The target was urease subunit beta from Actinomycetes.

Target sequence: MTGVPLSPLVGPVGEVVVGAEPVVVATGDRPTARVRVENTSEWPVVITSHFHFFEANRRLRFDRAAAFGLHLDLPAGSSARFDPGETREVELVGYAGARALHGFNGLTNAVLGTGEELERQRAAAVARARAAGFLDVPTDDTPTDDTDR

Starting minibinder sequence: SDDPDSVWGVAEDDGELHMQLIKKEGRRLRVSQAIVPNKDPFTARRLSPNEIEVRSGRKTYRLR

Predicted structure:
Amino acid sequence: MTGVPLSPLVGPVGEVVVGAEPVVVATGDRPTARVRVENTSEWPVVITSHFHFFEANRRLRFDRAAAFGLHLDLPAGSSARFDPGETREVELVGYAGARALHGFNGLTNAVLGTGEELERQRAAAVARARAAGFLDVPTDDTPTDDTDR
Amino acid sequence: SDDPDSVWGVAEDDGELHMQLIKKEGRRLRVSQAIVPNKDPFTARRLSPNEIEVRSGRKTYRLR
């Protein structure tokens, strides 16, 4: 019974939003991020609303560090689909409450901290993701092509 | 093939457990999800390729 739009009934059709009603949802308590995601695989990937986006399928390429501790900013239970070769932008938002994350691709398995602890958790998880071949964006320290003299 | 075609995860967000299992079945994806209220610590594990178990307090949830 699920009417998932298979094709890109694209077009911001039913999306045409809310009129100019001044509806501003100020949720400044939670961190947010917008990341550009490329599905480099030959298979579709579906990510549900509360999946820890940092740990999304290793063939998805995006700024993973920016996604740590965040999930898709979609209604609970909904999802986003990335078709083979597709690139699209998604909005992410932080977990609240106990912020316990377990499973996924095993890169976290923790209760998320705050401040300095969170930054340590992020750095350690990024290192694990890269070692396990999870695609990421180049950093300012982007490795060279190893052709230095 | 060995492509990642099945993944699970459990996240607590704002007093709820969000449980998910996403499977590739042929050329289709099957998404199984459950959201339940939760105030206790929880543990979670995969029981089989198509099932996870989540325990919290005296409650046990299974998602397929």

All structures and outcomes were computed rather than measured, each effect coming from a comparison of predicted interfaces.

The first step changed binder His18 to Asn and Lys24 to Glu, and predicted binding deteriorated. Both lay in the binder's second strand. Asn18 still rested against target His50 but lacked the histidine's hydrogen bond to it, while Glu24 gave up the lysine's contact with target Trp43. The binder shifted, losing hydrogen bonds to the backbone of target Phe51 and Gly77. Either substitution could have been responsible, and neither was kept.

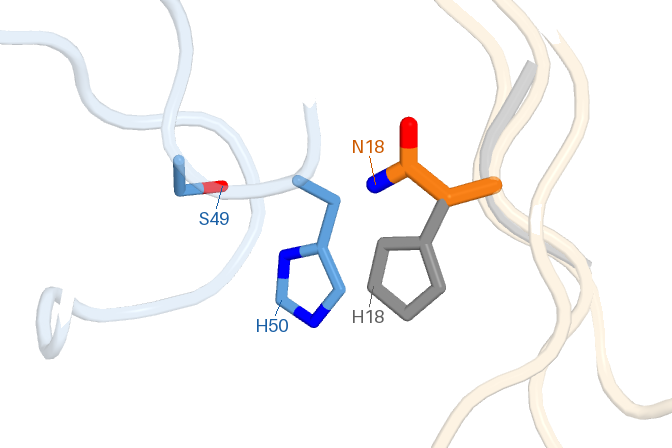
Binder His18 to Asn beside target Ser49 and His50, with the old side chain gray, the new one orange and target residues blue. Here and below, any dashes link polar atoms that lie close in one sampled model; the text goes by what most predictions agree on, which may be fewer bonds.

Compared with the starting design, Val10 to Thr in the binder's first strand gave weaker predicted binding. The backbone hydrogen bond with target His102 survived, so the contacts did not explain the loss. Threonine has nearly the shape of valine but trades a methyl for a hydroxyl, which suggested a preference for a nonpolar side chain.

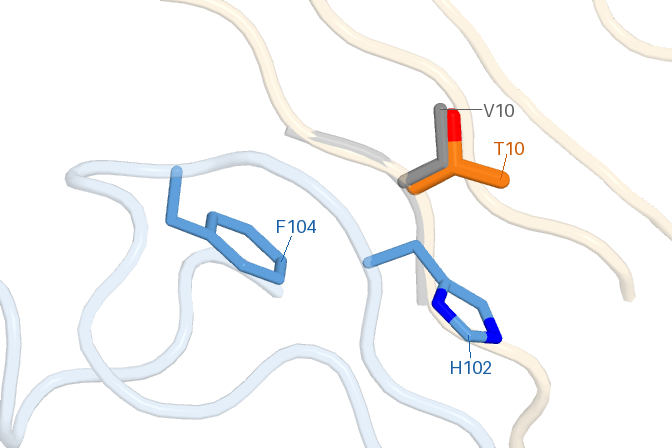
Binder Val10 to Thr beside target His102 and Phe104.

With Gly9 to Tyr, the binder was predicted to hold the target far more loosely. This first-strand glycine had only grazed target His102, Gly103 and Phe104, and the variant could not be placed reliably. There was probably no room for an aromatic ring so close to the target.

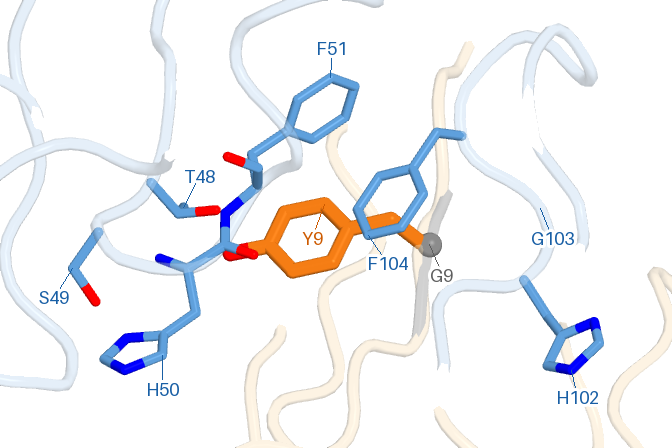
Binder Gly9 to Tyr, overlaid on the earlier pose near target His50, Phe51, His102 and Phe104.

Under binder Val10 to Pro and Gln20 to Met, modelled binding was far worse, and no dependable arrangement emerged. Val10 had paired with the backbone of target His102, and second-strand Gln20 had hydrogen-bonded to target Thr48 and the backbone of Phe51. Proline lacks an amide hydrogen and plausibly disrupted strand pairing, although its effect was not isolated.

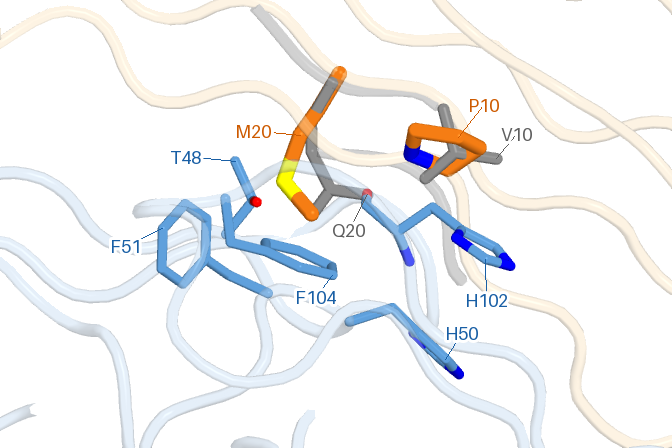
Binder Val10 to Pro and Gln20 to Met, overlaid on the earlier pose near target Thr48, Phe51 and His102.

The predicted effect of binder Glu12 to Asn was favorable, and the variant became the best design so far. Both residues lay against target Ala98 and joined the first strand to the backbone of target Ala100. The binder moved, but these unchanged contacts did not account for the gain. A shorter, uncharged polar side chain may have suited the site.

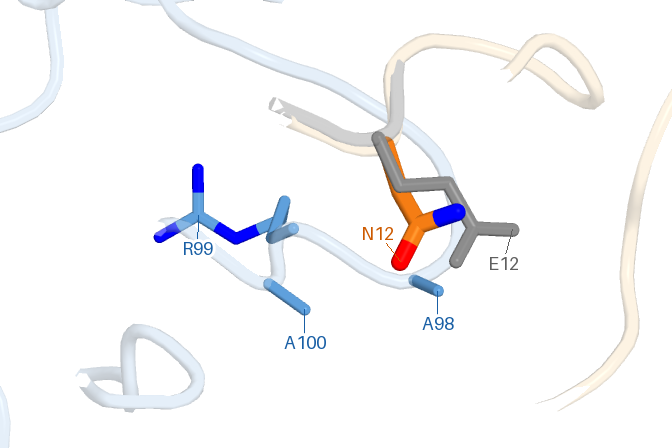
Binder Glu12 to Asn beside target Ala98, Arg99 and Ala100.

After binder Asp2 to Asn and Gln20 to Lys, predicted binding deteriorated sharply. Loop position 2 lost a marginal contact with target Arg58. Lys20 kept the hydrogen bond to target Thr48, but merely leaned on target His50 and Phe51, whose backbone the glutamine had bonded. The binder shifted and lost packing elsewhere. Lysine's charge may have been unwelcome there, and the pair was dropped.

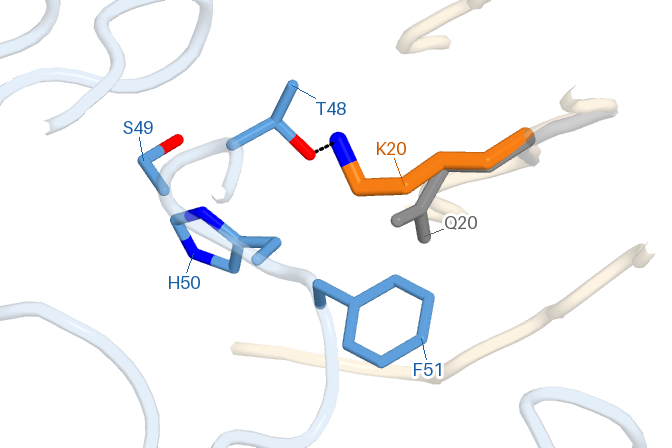
Binder Gln20 to Lys beside target Thr48, His50 and Phe51.

Against the best design so far, binder Asn12 to Gln with His18 to Trp was computed to be much weaker. Gln12 added packing on target Ala100 and a backbone bond with target Arg99, while Trp18 reached beyond target His50 to Ala76. Yet the binder moved, and its Gln20 and Gln33 lost their bonds to the target backbone. Local gains apparently came at the expense of the wider fit.

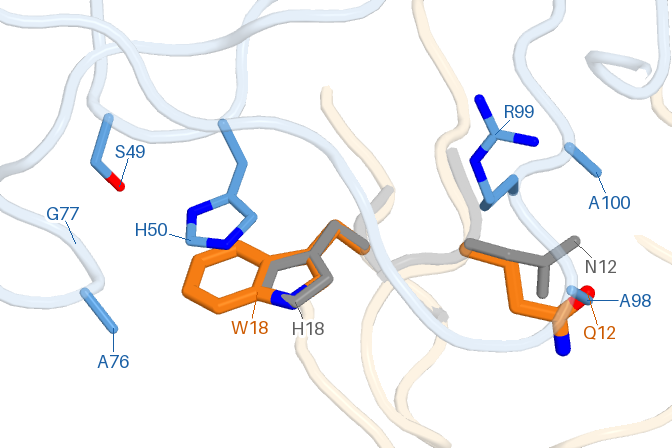
Binder Asn12 to Gln and His18 to Trp beside target His50, Ala76, Arg99 and Ala100.

Carrying Asp2 to Trp and Val10 to Leu, the binder was expected to bind far more loosely, and its position became uncertain. Asp2 had scarcely reached the target, whereas Val10 had paired with target His102. That made the larger leucine the likelier cause, without proving it.

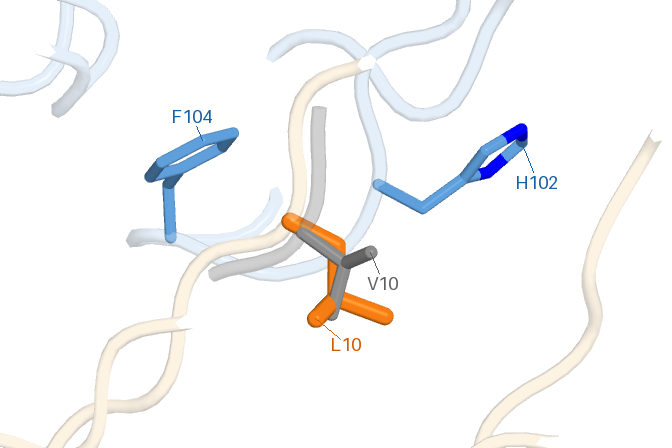
Binder Val10 to Leu, overlaid on the earlier pose near target His102 and Phe104.

Under binder Val31 to Ile and Arg64 to Glu, predicted binding was better, and both were carried forward. In the third strand, Val31 had only brushed target Thr48, while isoleucine, one carbon larger, settled against it. Terminal position 64 made no lasting target contact in either form. Filling a small gap was a plausible explanation, though the charge reversal could have contributed.

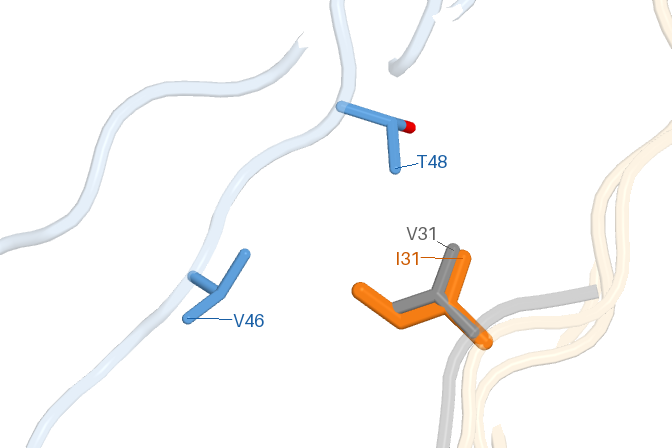
Binder Val31 to Ile beside target Val46 and Thr48.

The modelled effect of binder Val10 to Leu with Phe42 to Leu was strongly detrimental. Leu10 retained the backbone bond with target His102. Phe42, in a loop, had covered target Ala100 and His102, but Leu42 hardly reached Ala100. The binder shifted, its Gln20 losing the bond to target Phe51 and its Leu29 leaving target Val46. Leu10 was again suspect, but again had a companion.

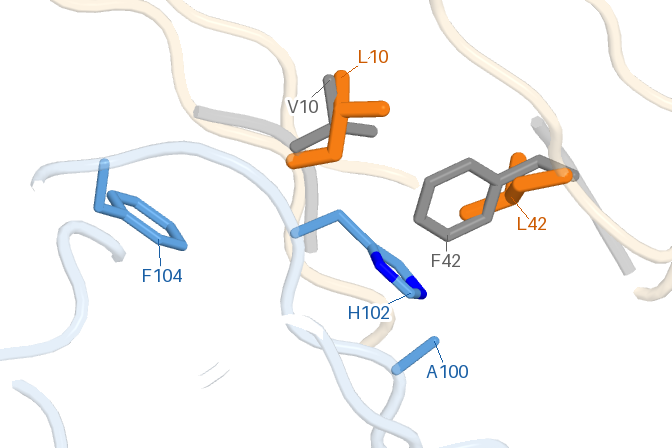
Binder Val10 to Leu and Phe42 to Leu beside target Ala100, His102 and Phe104.

After binder Asp14 to Asn and Phe42 to Leu, predicted binding declined. The neutral Asn14 preserved its loop's backbone bond with target Ala96 but lost the salt bridge to target Arg30. Leu42 touched target His102 but no longer Ala100, and as the binder moved, its Asp13 lost a hydrogen bond to target His71. The missing charge offered a reasonable, though unisolated, cause.

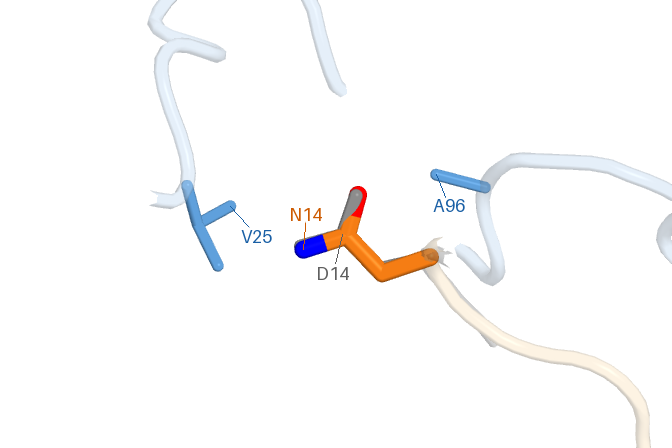
Binder Asp14 to Asn beside target Val25 and Ala96.

Relative to the best design so far, binder Gln20 to Met with Leu29 to Glu gave stronger predicted binding, and both were retained. Met20 exchanged glutamine's hydrogen bonds for packing against target His50, Phe51 and Phe104, aromatic neighbors that generally suit a flexible, nonpolar side chain. Third-strand Glu29 largely withdrew from target Val46, where leucine had rested. The step did not show which substitution supplied the gain.

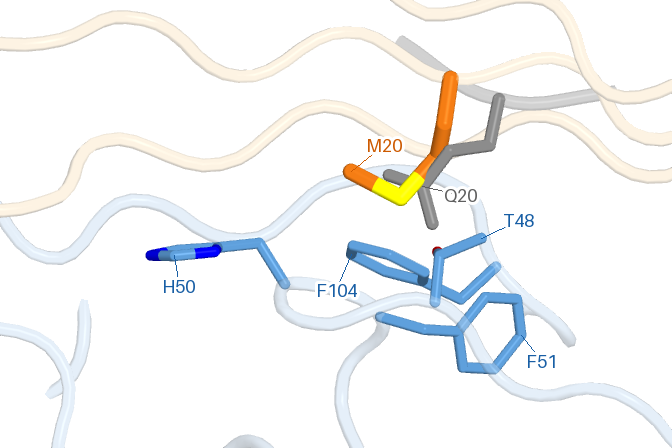
Binder Gln20 to Met beside target Thr48, His50, Phe51 and Phe104.

With Asp13 to Glu and His18 to Tyr, the binder was predicted to attach far more loosely, with no trustworthy placement. First-strand Asp13 had formed a salt bridge with target Arg30, hydrogen-bonded to target His50 and the Ala96 backbone, and lain against target Tyr95. Binder His18 had also rested on target His50. Enlarging both side chains probably crowded this network.

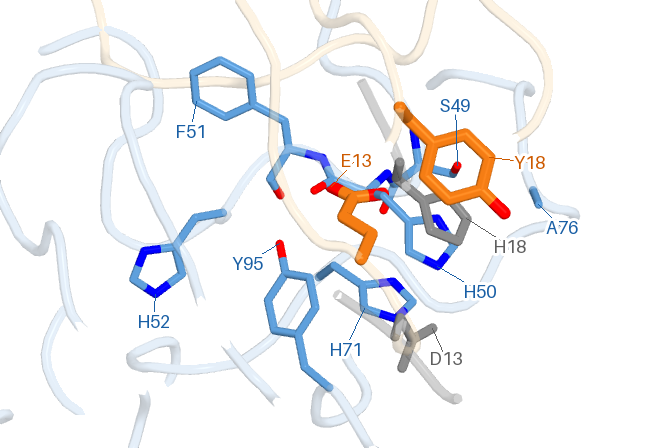
Binder Asp13 to Glu and His18 to Tyr, overlaid on the earlier pose near target His50, His71 and Tyr95.

Under binder Met20 to Gln and Phe42 to Ala, computed binding was better, and both were adopted. The restored Gln20 bonded to target Thr48 and lay against target Phe51. Ala42 only skimmed target Ala100 and His102, but binder Asn12 and Val10 now packed against them, respectively. Binder Pro41 also reached target Ala98, although binder Val7 left target Phe51. Removing the ring may have let its neighbors settle in a way that leucine had not, but alanine was never tested alone.

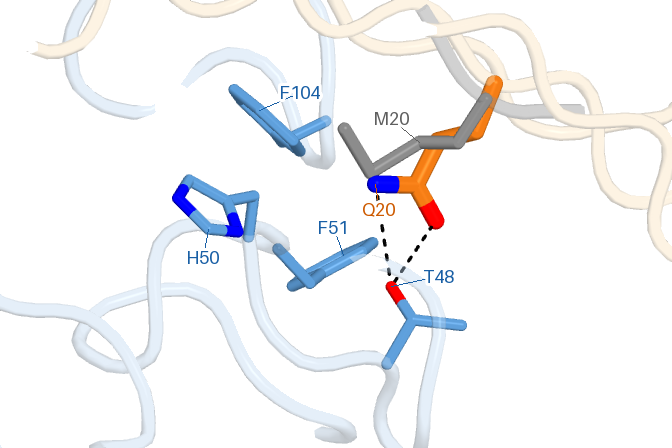
Binder Met20 to Gln beside target Thr48, His50, Phe51 and Phe104.

The predicted effect of binder Val10 to Ser with Ile35 to Asn was severely detrimental, leaving no reliable model of the complex. Val10 had rested on target His102, and third-strand Ile35 on target Ala76. Polar replacements presumably weakened one or both of these packing contacts.

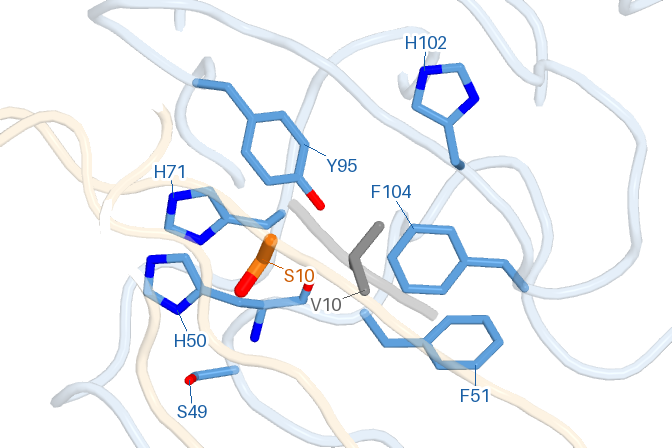
Binder Val10 to Ser, overlaid on the earlier pose near target Phe51, His102 and Phe104.

After binder Asn12 to Phe and Gln20 to Asn, modelled binding deteriorated greatly. Phe12 preserved the contacts with target Ala98 and Ala100, while the shorter Asn20 still bonded to target Thr48 but lost target Phe51. The binder shifted, undoing the packing of its Val10 and Pro41. Excess bulk at one position or insufficient reach at the other could have been responsible.

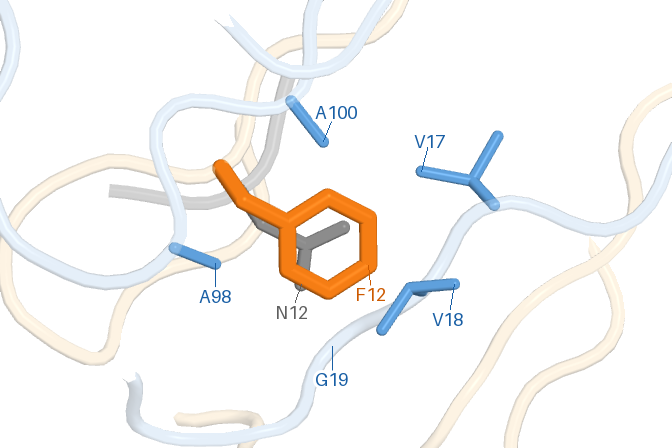
Binder Asn12 to Phe beside target Val17, Val18, Ala98 and Ala100.

The best design overall came from the fourteenth step and was predicted, with a confidently modelled interface, to bind far better than the start. It carried Glu12 to Asn, Leu29 to Glu, Val31 to Ile, Phe42 to Ala and Arg64 to Glu.

Final sequence: SDDPDSVWGVANDDGELHMQLIKKEGRRERISQAIVPNKDPATARRLSPNEIEVRSGRKTYRLE

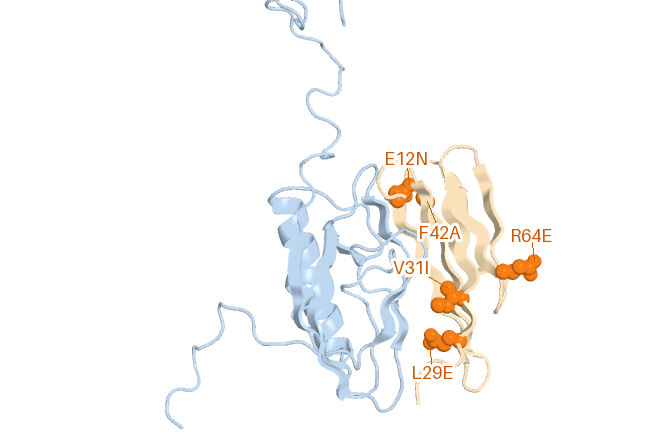
The whole final complex, with the target pale blue, the binder pale orange and side chains that differ from the start as orange spheres.

The predictions favored a binder whose first strand paired, through positions 8, 10 and 12, with the backbone of target Phe104, His102 and Ala100. Along that strand they preferred glycine at 9, compact nonpolar valine at 10 and short, neutral asparagine at 12. The better designs kept binder Asp13 and Asp14 opposite target Arg30, His18 against target His50, and Gln33 bonded to the backbone of target Gly77. Binder position 20 accepted glutamine or methionine, both uncharged and long enough to reach target Phe51. Isoleucines at binder positions 31 and 35 supplied packing on target Thr48 and Ala76, while position 42 did not need a ring.

The clearest things to avoid in the binder were bulk at 9 and polarity at 10. Paired substitutions also argued, less directly, against proline or leucine at 10, larger rings at 18, lysine or asparagine at 20, and lengthening Asp13 or neutralizing Asp14.